# Minibinder variants against an Activator of Hsp90 ATPase homologue

The target is Activator of Hsp90 ATPase homologue 1/2-like C-terminal domain-containing protein.

Target sequence: MTEPLVVRREVQIAAPPATVFAFLTDPEKIMSWMGAEAATEPRPGGLYLIKSVGRRNTARGEFREVIPVHRLAYSFGWEGGEEVPPGSSLIEIDLVDHDGGTLLRMTHSGLPNEGQCAAHARGWTHYLGRLAIAAAGGNPGPDQGAATADT

Starting binder sequence: SEYYRYLTQKMYEFFDEQFEEFKKSGLTLEEAVKKFKKKAKKKFKELLKELAKDPKIAEEQKGFTEDDKKAFLDYMAYAFEQDIKKYEKKQQ

Backbone model:
């Protein structure tokens, strides 16, 4: 049986859900852990846009659901991408009070094949680690990209 | 949860009403955001009290800390500010 075409990740973050939510929605805070440029309108129908550092990739999407502090959902894809174009996949993030911090649960669904799942899973592992550092008040260092599409 | 989705829905309805009033107001960005923060806090408090009349909601609300409530309102104010900036850019 083939594996589902879904990437799932959970990360315990040493910060309250409100802080983690801010690091997922405020462009200045996003850029502390991901990308060279971020633009967000974090409400249903709003823009989600990240320009990657050192690579000429732009992730673009549209927020589907924003429940302040607790949940985000947004469409996702790569501008100019053939396999995962904007609108072709969905990212869902739930933030739950857990062990004095936040348990972040992420699901990335709608990916077209196992190769894209593996690439995006590596990217999420890398960037969720950086998010955990930044949201807890640490410095994850400059974003040098992830091996999402680069083996 | 259904509770947070309903709360968010009602606060966005209020948000949209306030944005329409802003468009008629002549207020600056700073004045509009300050006014929104005060009115949103009042609306939010009223809504939480109304919803807590249902015992299931009252139990669920125990997990919604004062810091979470502040963050919810701070987010709504941030979103309101961004909508004003977008609206004003279109008018230029």
């Amino acid at each position: 049986m083939t594996e589902p075409l879904v990437v799932r990740r959970e990360v315990q973050i040493a910060a309250p859900p409100a802080t983690v939510f801010a690091f997922l929605t405020d462009p200045e805070k996003i850029m502390s852990w991901m990308g060279a440029e971020a633009a967000t309108e974090p409400r249903p129908g709003g823009l989600y846009l990240i320009k990657s550092v050192g690579r000429r990739n732009t992730a673009r999407g549209e927020f589907r659901e924003v429940i302040p502090v607790h949940r985000l959902a947004y469409s996702f894809g790569w501008e100019g991408g053939e396999e995962v174009p904007p609108g072709s996949s969905l990212i869902e993030i739930d933030l739950v009070d857990h062990d004095g911090g936040t348990l972040l649960r992420m699901t990335h669904s709608g990916l077209p094949n196992e190769g894209q799942c593996a690439a995006h899973a590596r990217g999420w592992t890398h960037y969720l680690g950086r998010l955990a550092i930044a949201a807890a008040g640490g410095n994850p260092g400059p974003d040098q990209g992830a091996a999402t599409a680069d083996t | 949860s259904e509770y947070y989705r309903y709360l968010t829905q009602k606060m966005y309805e209020f948000f949209d009403e306030q944005f329409e009033e802003f468009k008629k107001s002549g207020l600056t960005l700073e004045e509009a955001v300050k006014k929104f923060k005060k009115k949103a806090k009042k609306k939010f408090k009223e809504l939480l009290k109304e919803l807590a009349k249902d015992p299931k909601i009252a139990e669920e609300q125990k997990g919604f800390t004062e810091d979470d409530k502040k963050a919810f309102l701070d987010y709504m104010a941030y979103a309101f500010e961004q909508d004003i900036k977008k609206y004003e850019k279109k008018q230029q």

All structures and changes in binding described here are computational predictions, not experimental observations.

## Thr8Ile + Asp83Thr

The binder's Thr8, in helix 1, rests against target Pro68, and its Asp83, in helix 4, forms a salt bridge with target Arg43. Set against the parent (the best design so far, here the starting binder), this variant is predicted to underperform by a wide margin.

It cannot be placed on the target reliably, so its contacts are unknown. Extra bulk at position 8 or the lost charge at 83 could be responsible. Neither replacement is kept.

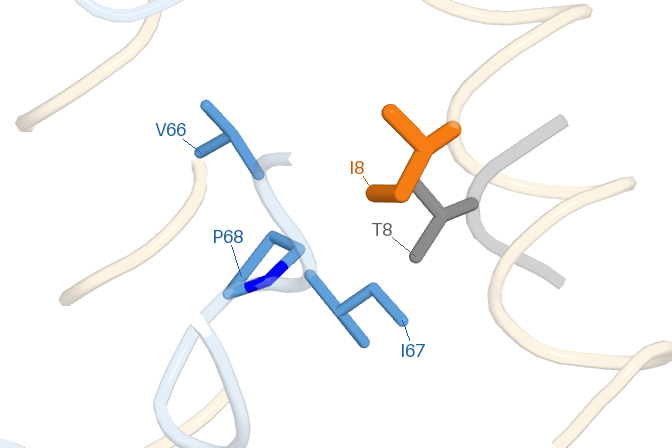
Thr8Ile beside target Val66, Ile67 and Pro68, with the old side chain in gray, the new one in orange and target residues in blue. Dashes in these pictures mark polar contacts in a single prediction; the text goes by what most predictions agree on, which may be fewer bonds.

## Phe15Glu + Phe72Leu

Binder Phe15, in helix 1, lies against target Arg43, while Phe72, in helix 4, covers target Pro68. Swap in glutamate and leucine, respectively, and the predicted result is a weaker binder.

The bound arrangement is too uncertain to read contacts from. Removing both aromatic rings plausibly reduces the buried surface, and the parent stays.

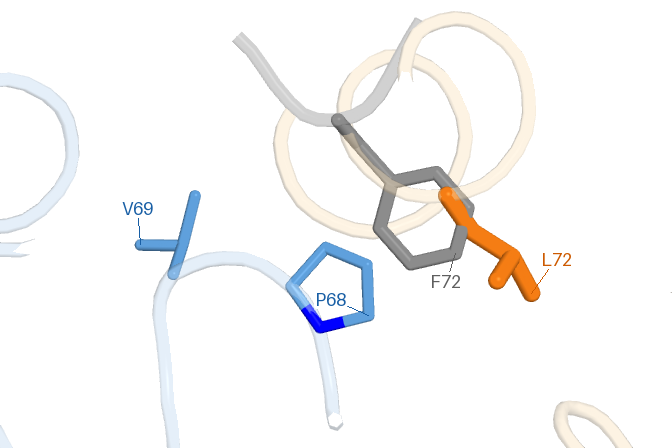
Phe72Leu with target Pro68 and Val69.

## Tyr4Leu + Tyr12Trp

Both positions are in binder helix 1, where Tyr4 touches target His70 and Tyr12 lies across target Arg43 and Pro44. With these replacements present, the binder's hold is expected to tighten greatly, and the variant becomes the parent.

Leu4 still meets His70. Trp12 keeps the tyrosine's partners and also reaches target Val66, hydrogen bonding to its backbone. Elsewhere, binder Thr8 gains contact with target Ile67, while binder Arg5 and Ala71 ease away from target Ile67 and Ala18, respectively. The larger indole ring may fill its site better, though this variant cannot divide the credit between the replacements.

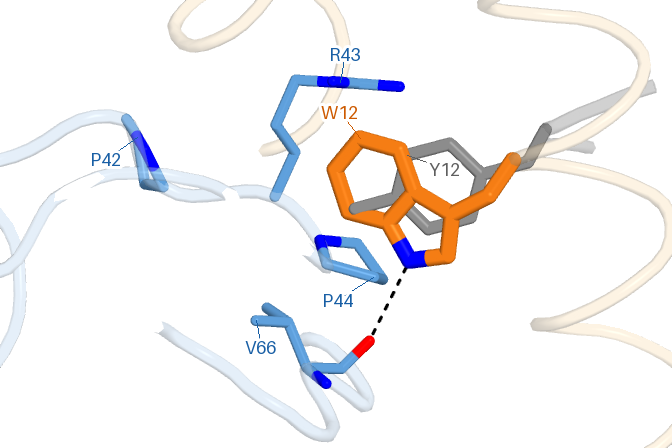
Tyr12Trp with target Pro42, Arg43, Pro44 and Val66.

## Phe72Leu

This time the binder's Phe72, which sits on target Pro68, is replaced alone. Carrying leucine, the binder is predicted to attach less firmly, so phenylalanine stays.

Leu72 still touches Pro68, but binder Phe64 loses target His70, and binder Asp68 moves away from the like-charged target Asp97. Aromatic faces stack well on proline rings, which may be what leucine lacks.

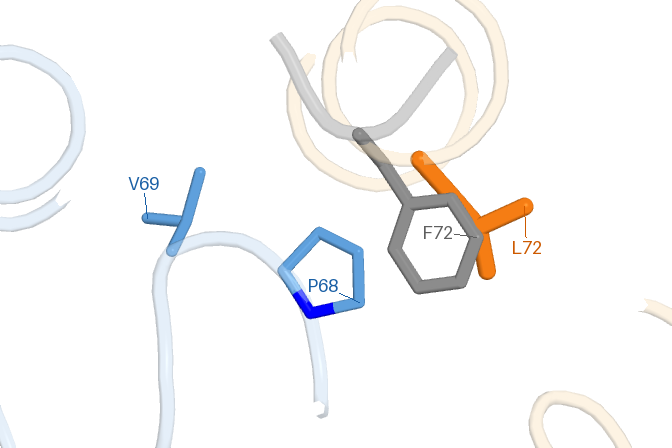
Phe72Leu beside target Pro68 and Val69.

## Phe72Trp

Here a larger aromatic ring takes the place of binder Phe72 against target Pro68. The computed consequence is that binding holds about level.

Trp72 keeps the Pro68 contact and adds no other, suggesting that phenylalanine already covers the useful surface. The parent is unchanged.

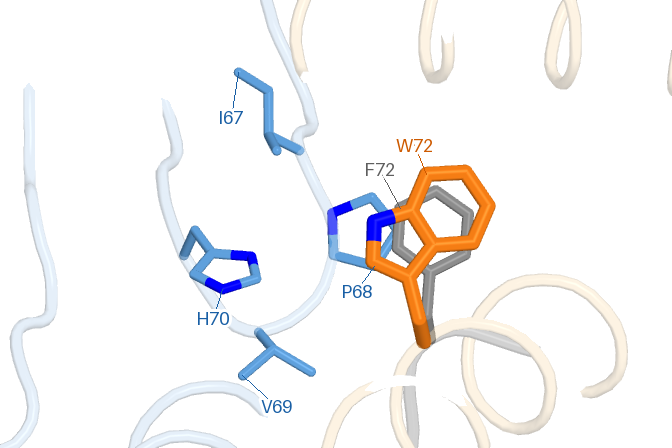
Phe72Trp with target Ile67, Pro68, Val69 and His70.

## Arg5Tyr

Arg5, in binder helix 1, forms a salt bridge with target Glu65 but also sits near the positive target Arg71. In predicted binding, the tyrosine variant roughly matches the parent.

Tyr5 gives up both the attraction and the repulsion and leans on target Ile67 instead. These changes may cancel, or the position may matter little. Arg5 is retained.

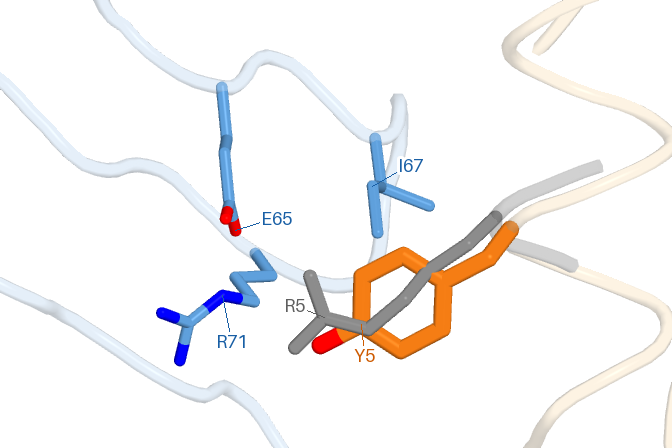
Arg5Tyr with target Glu65, Ile67 and Arg71.

## Asp16Tyr + Tyr75Trp

Binder Asp16, in helix 1, pairs with the charge of target Arg43. Tyr75, in helix 4, nestles among target Phe21, Thr25, Pro42, Val66 and Pro68 and hydrogen bonds to the Pro42 backbone. Make both replacements and the binder ends up weaker in the prediction, so neither is kept.

Tyr16 trades the salt bridge for contact along Arg43 and a hydrogen bond to the backbone of target Pro44. Trp75 keeps the same neighbours, but its hydrogen bond moves to Thr25. Either change in polar pairing could account for the loss.

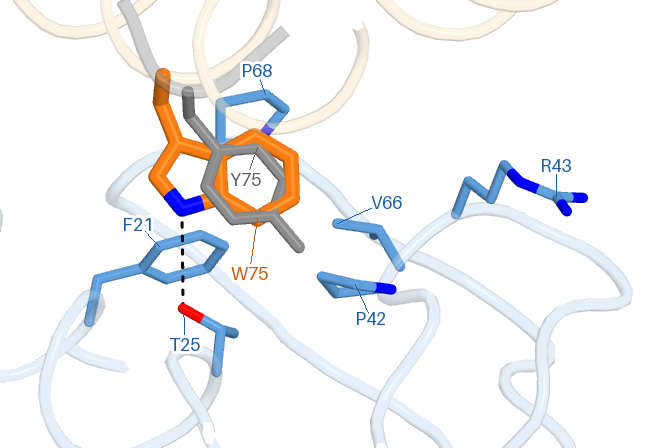
Tyr75Trp among target Phe21, Thr25, Pro42, Arg43, Val66 and Pro68.

## Phe72Asn

A small polar amide replaces the ring that binder Phe72 lays on target Pro68. With asparagine present, the modelled hold on the target loosens, and the parent stays.

Asn72 still reaches Pro68, so contact alone seems insufficient. Taken with the leucine and tryptophan variants, this points to a preference for an aromatic face.

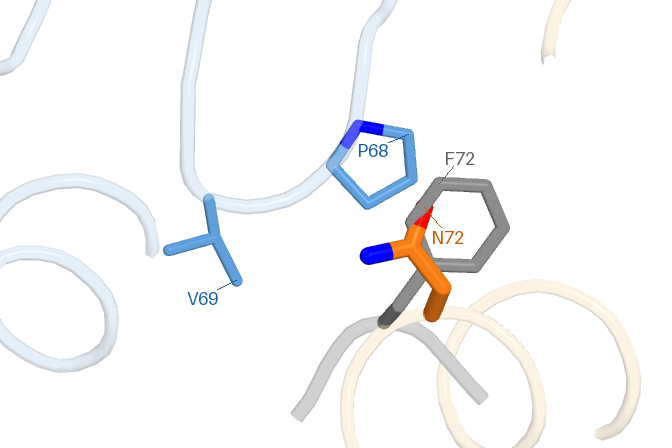
Phe72Asn with target Pro68 and Val69.

## Phe64Leu

Phe64 sits in a binder loop and leans on target His70. Carrying leucine there, the binder is expected to attach about as firmly as the parent.

Leu64 only grazes His70, which suggests that this loop contact contributes little. The replacement is not carried forward.

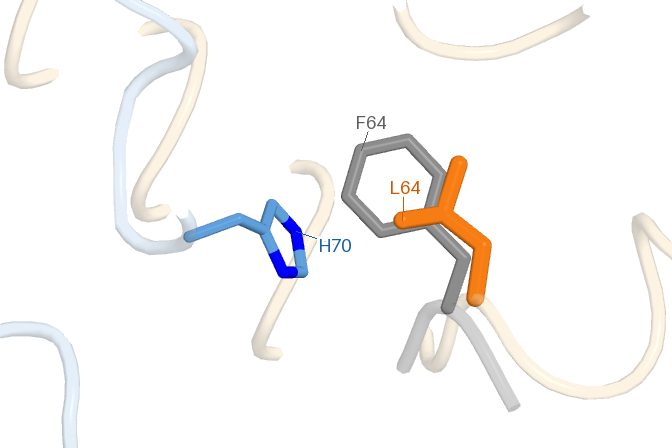
Phe64Leu beside target His70.

## Ala71Thr

Ala71, in binder helix 4, makes only glancing contact with target Ala18 and Val69. The effect of threonine here is that predicted binding worsens, so alanine stays.

Thr71 makes fuller contact with Val69, but binder Tyr75, one helical turn away, loses target Thr25 and Val66. The branched side chain may act as a wedge that shifts the helix.

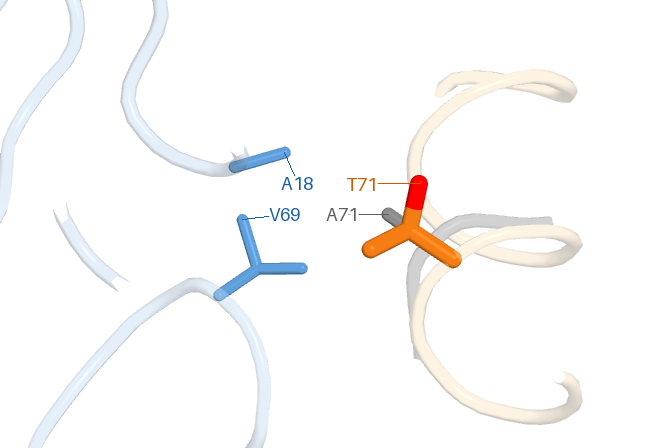
Ala71Thr with target Ala18 and Val69.

## Thr8Val

In the parent, binder Thr8 touches target Ile67. Valine has nearly the same shape, with a methyl in place of the hydroxyl. The variant falls far short of the parent in computed binding and is dropped.

Val8 still touches Ile67, while binder Phe64 and Tyr75 lose target His70 and Thr25, respectively. These shifts do not readily explain so large a loss. The hydroxyl may matter, although no hydrogen bond from it to the target appears.

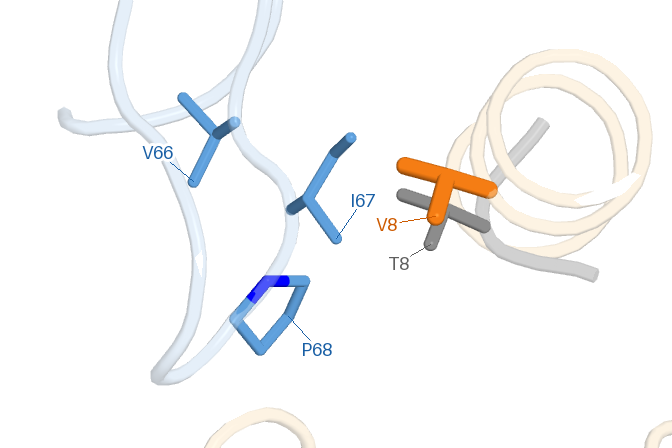
Thr8Val with target Val66, Ile67 and Pro68.

## Ala71Ile

Binder Ala71, just within reach of target Ala18 and Val69, gives way to a larger hydrophobic residue. Swap in isoleucine and the design comes out as a weaker predicted binder, leaving the parent in place.

Ile71 presses against both target residues and binder Arg5 regains target Ile67, yet binder Tyr75 again loses target Thr25. As with threonine, added bulk seems to buy local contact at the expense of the neighbouring fit.

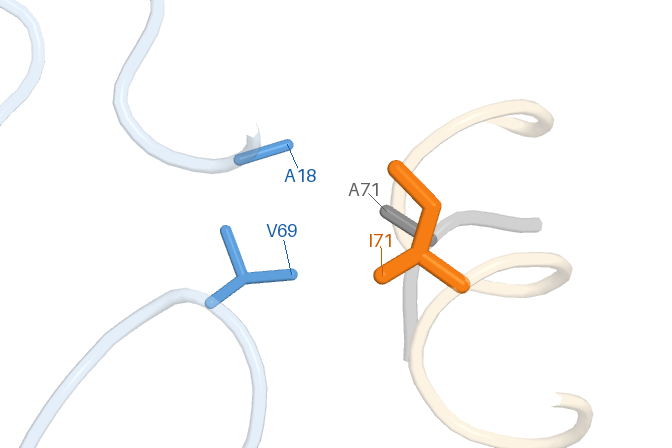
Ala71Ile with target Ala18 and Val69.

## Tyr75His

Binder Tyr75 is surrounded by target Phe21, Thr25, Pro42, Val66 and Pro68, with a hydrogen bond to the Pro42 backbone. Once histidine is present, the predicted hold tightens greatly. This variant becomes the parent.

His75 keeps the hydrogen bond and every neighbour except Val66. With no contact added, the cause of the gain is unclear. A shorter ring may make the same backbone bond with less crowding.

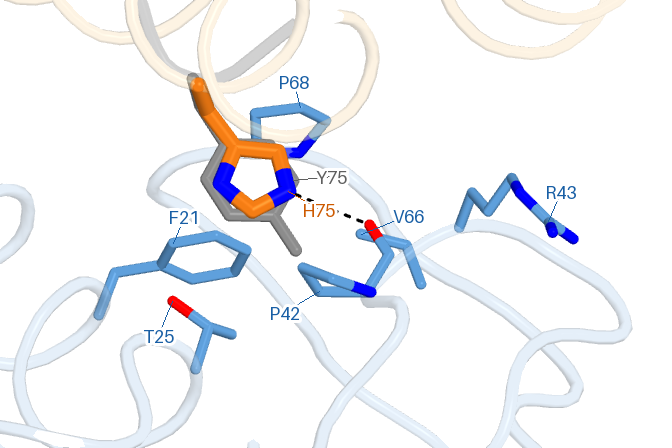
Tyr75His among target Phe21, Thr25, Pro42, Arg43, Val66 and Pro68.

## Trp12Tyr

Binder Trp12 spans target Arg43, Pro44 and Val66 and hydrogen bonds to the Val66 backbone. Carrying the original tyrosine again, with Leu4 still in place, the binder is predicted to attach far less firmly. Tryptophan stays.

Tyr12 also makes the backbone bond but no longer packs against Val66. Binder Asp16 gains a salt bridge to target Arg43, and binder His75 gains contact with Val66, without making up the difference. This variant isolates position 12 and suggests that the indole's broad surface supplies something the hydrogen bond alone cannot.

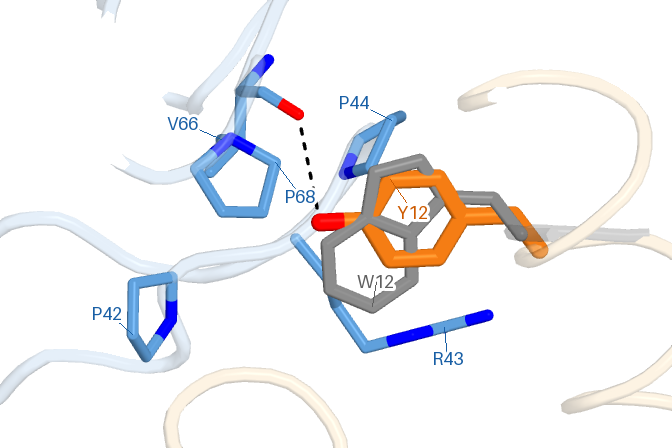
Trp12Tyr with target Pro42, Arg43, Pro44, Val66 and Pro68.

## Arg5Glu

This replacement reverses the charge of binder Arg5, which pairs with target Glu65 close to target Arg71. The modelled effect is that binding stays about the same, and the parent is retained.

Glu5 has no salt bridge and only brushes target Ile67. Since positive, aromatic and negative side chains fare alike, the position probably adds little net binding.

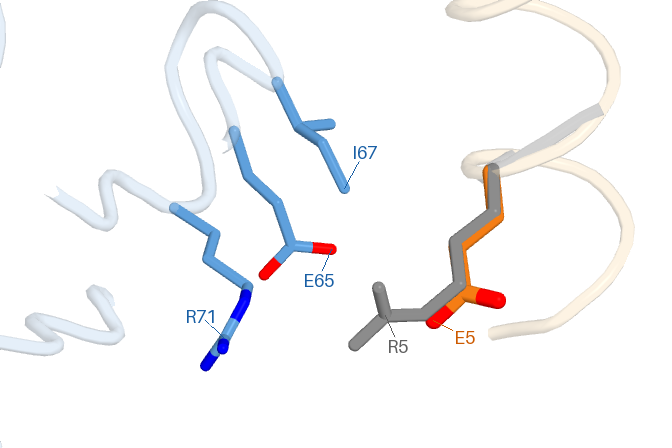
Arg5Glu with target Glu65, Ile67 and Arg71.

## Asp83Gln

Binder Asp83 lies against target Arg43 and forms a salt bridge with it. The glutamine variant stands about level with the parent in predicted binding.

Gln83 stays against Arg43 and hydrogen bonds to it, so a neutral polar partner appears to serve as well as a charged one. Asp83 is retained.

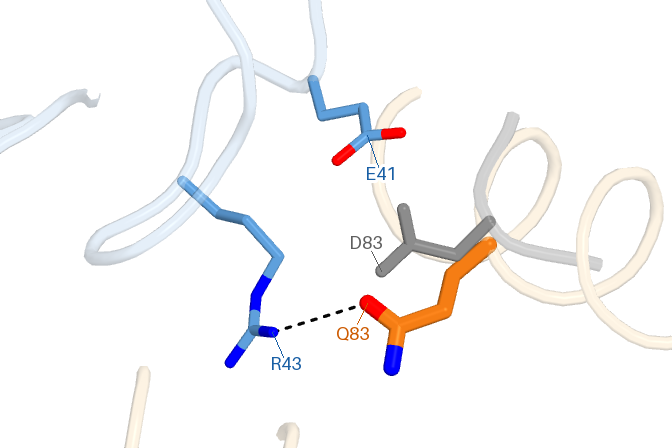
Asp83Gln with target Glu41 and Arg43.

## His75Arg

Binder His75 touches target Phe21, Thr25, Pro42 and Pro68 and hydrogen bonds to the Pro42 backbone. Put arginine in its place and the expected result is a weaker binder, so histidine stays.

Arg75 keeps Phe21 and Pro68, reaches target Ala22 and hydrogen bonds to Thr25, but loses Pro42 altogether. The long, charged side chain probably suits this largely nonpolar site less well than a compact ring does.

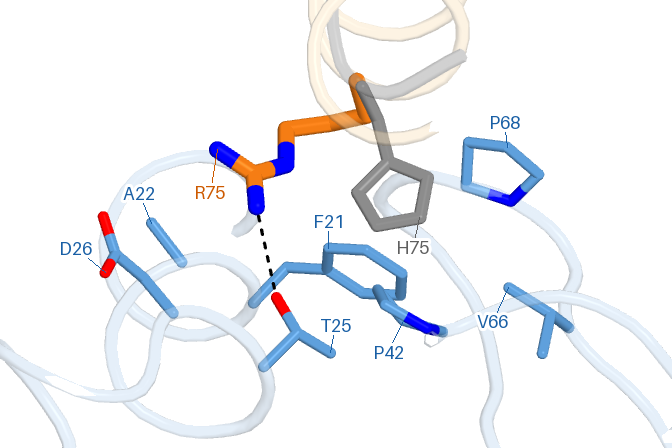
His75Arg among target Phe21, Ala22, Thr25, Asp26, Pro42, Val66 and Pro68.

## Asp68Lys

Asp68, in binder helix 4, places its negative charge near that of target Asp97. Provided lysine is there instead, the binder's hold is predicted to tighten, and the replacement is kept.

Lys68 forms a salt bridge with Asp97 and lies along target Val69. Turning a repulsion into an attraction, with some added nonpolar contact, is the likely reason.

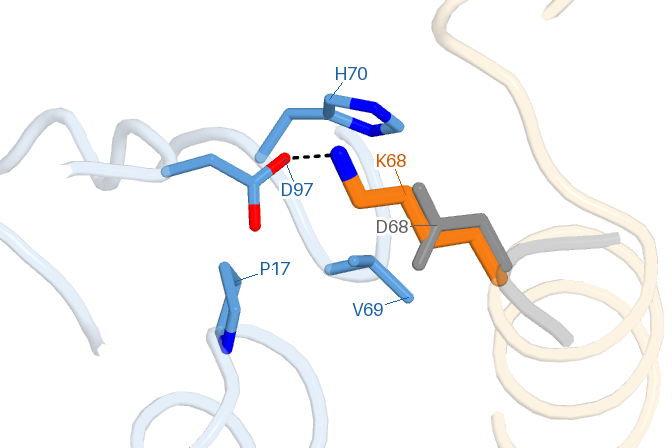
Asp68Lys with target Pro17, Val69, His70 and Asp97.

## Tyr4Leu + Tyr12Trp + Asp68Lys + Tyr75His

The best design overall carries these four replacements. It is predicted to bind far better than the starting binder, and its interface is modelled with confidence.

Final binder sequence: SEYLRYLTQKMWEFFDEQFEEFKKSGLTLEEAVKKFKKKAKKKFKELLKELAKDPKIAEEQKGFTEDKKKAFLDHMAYAFEQDIKKYEKKQQ

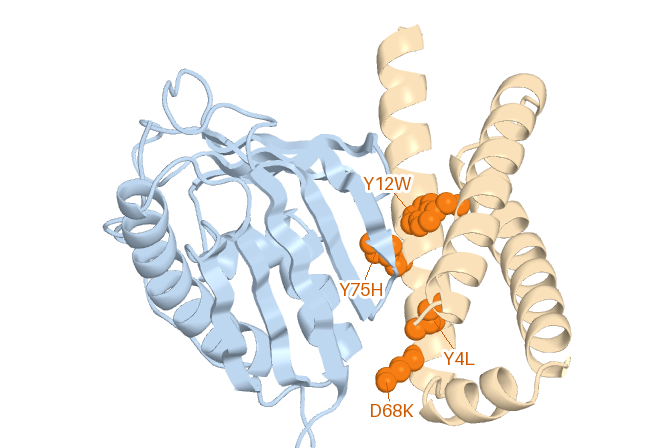
The whole final complex, with the target in pale blue, the binder in pale orange and the side chains that differ from the start as orange spheres.

## What the predictions favor

The predictions favor an interface built on binder positions 12, 72 and 75. Position 12 does much better with tryptophan than tyrosine, covering target Arg43, Pro44 and Val66. Position 75 does best with histidine, a compact ring that hydrogen bonds to the backbone of target Pro42. Position 72 calls for an aromatic face, phenylalanine or tryptophan, over target Pro68.

Around these, the favored binder has threonine at 8, a small alanine at 71 and lysine at 68, opposite target Asp97. Either aspartate or glutamine at 83 can partner target Arg43. Binder positions 5 and 64 tolerate the replacements tried, while 4, 15 and 16 are never changed alone, so their preferences remain open.

The binder changes to avoid, on these predictions, are valine at 8, branched bulk at 71, leucine or asparagine at 72, arginine or a return to tyrosine at 75, and a negative charge facing target Asp97. More contact is not a reliable guide: isoleucine at 71 touches more of the target and lowers predicted binding, while histidine at 75 touches less and raises it.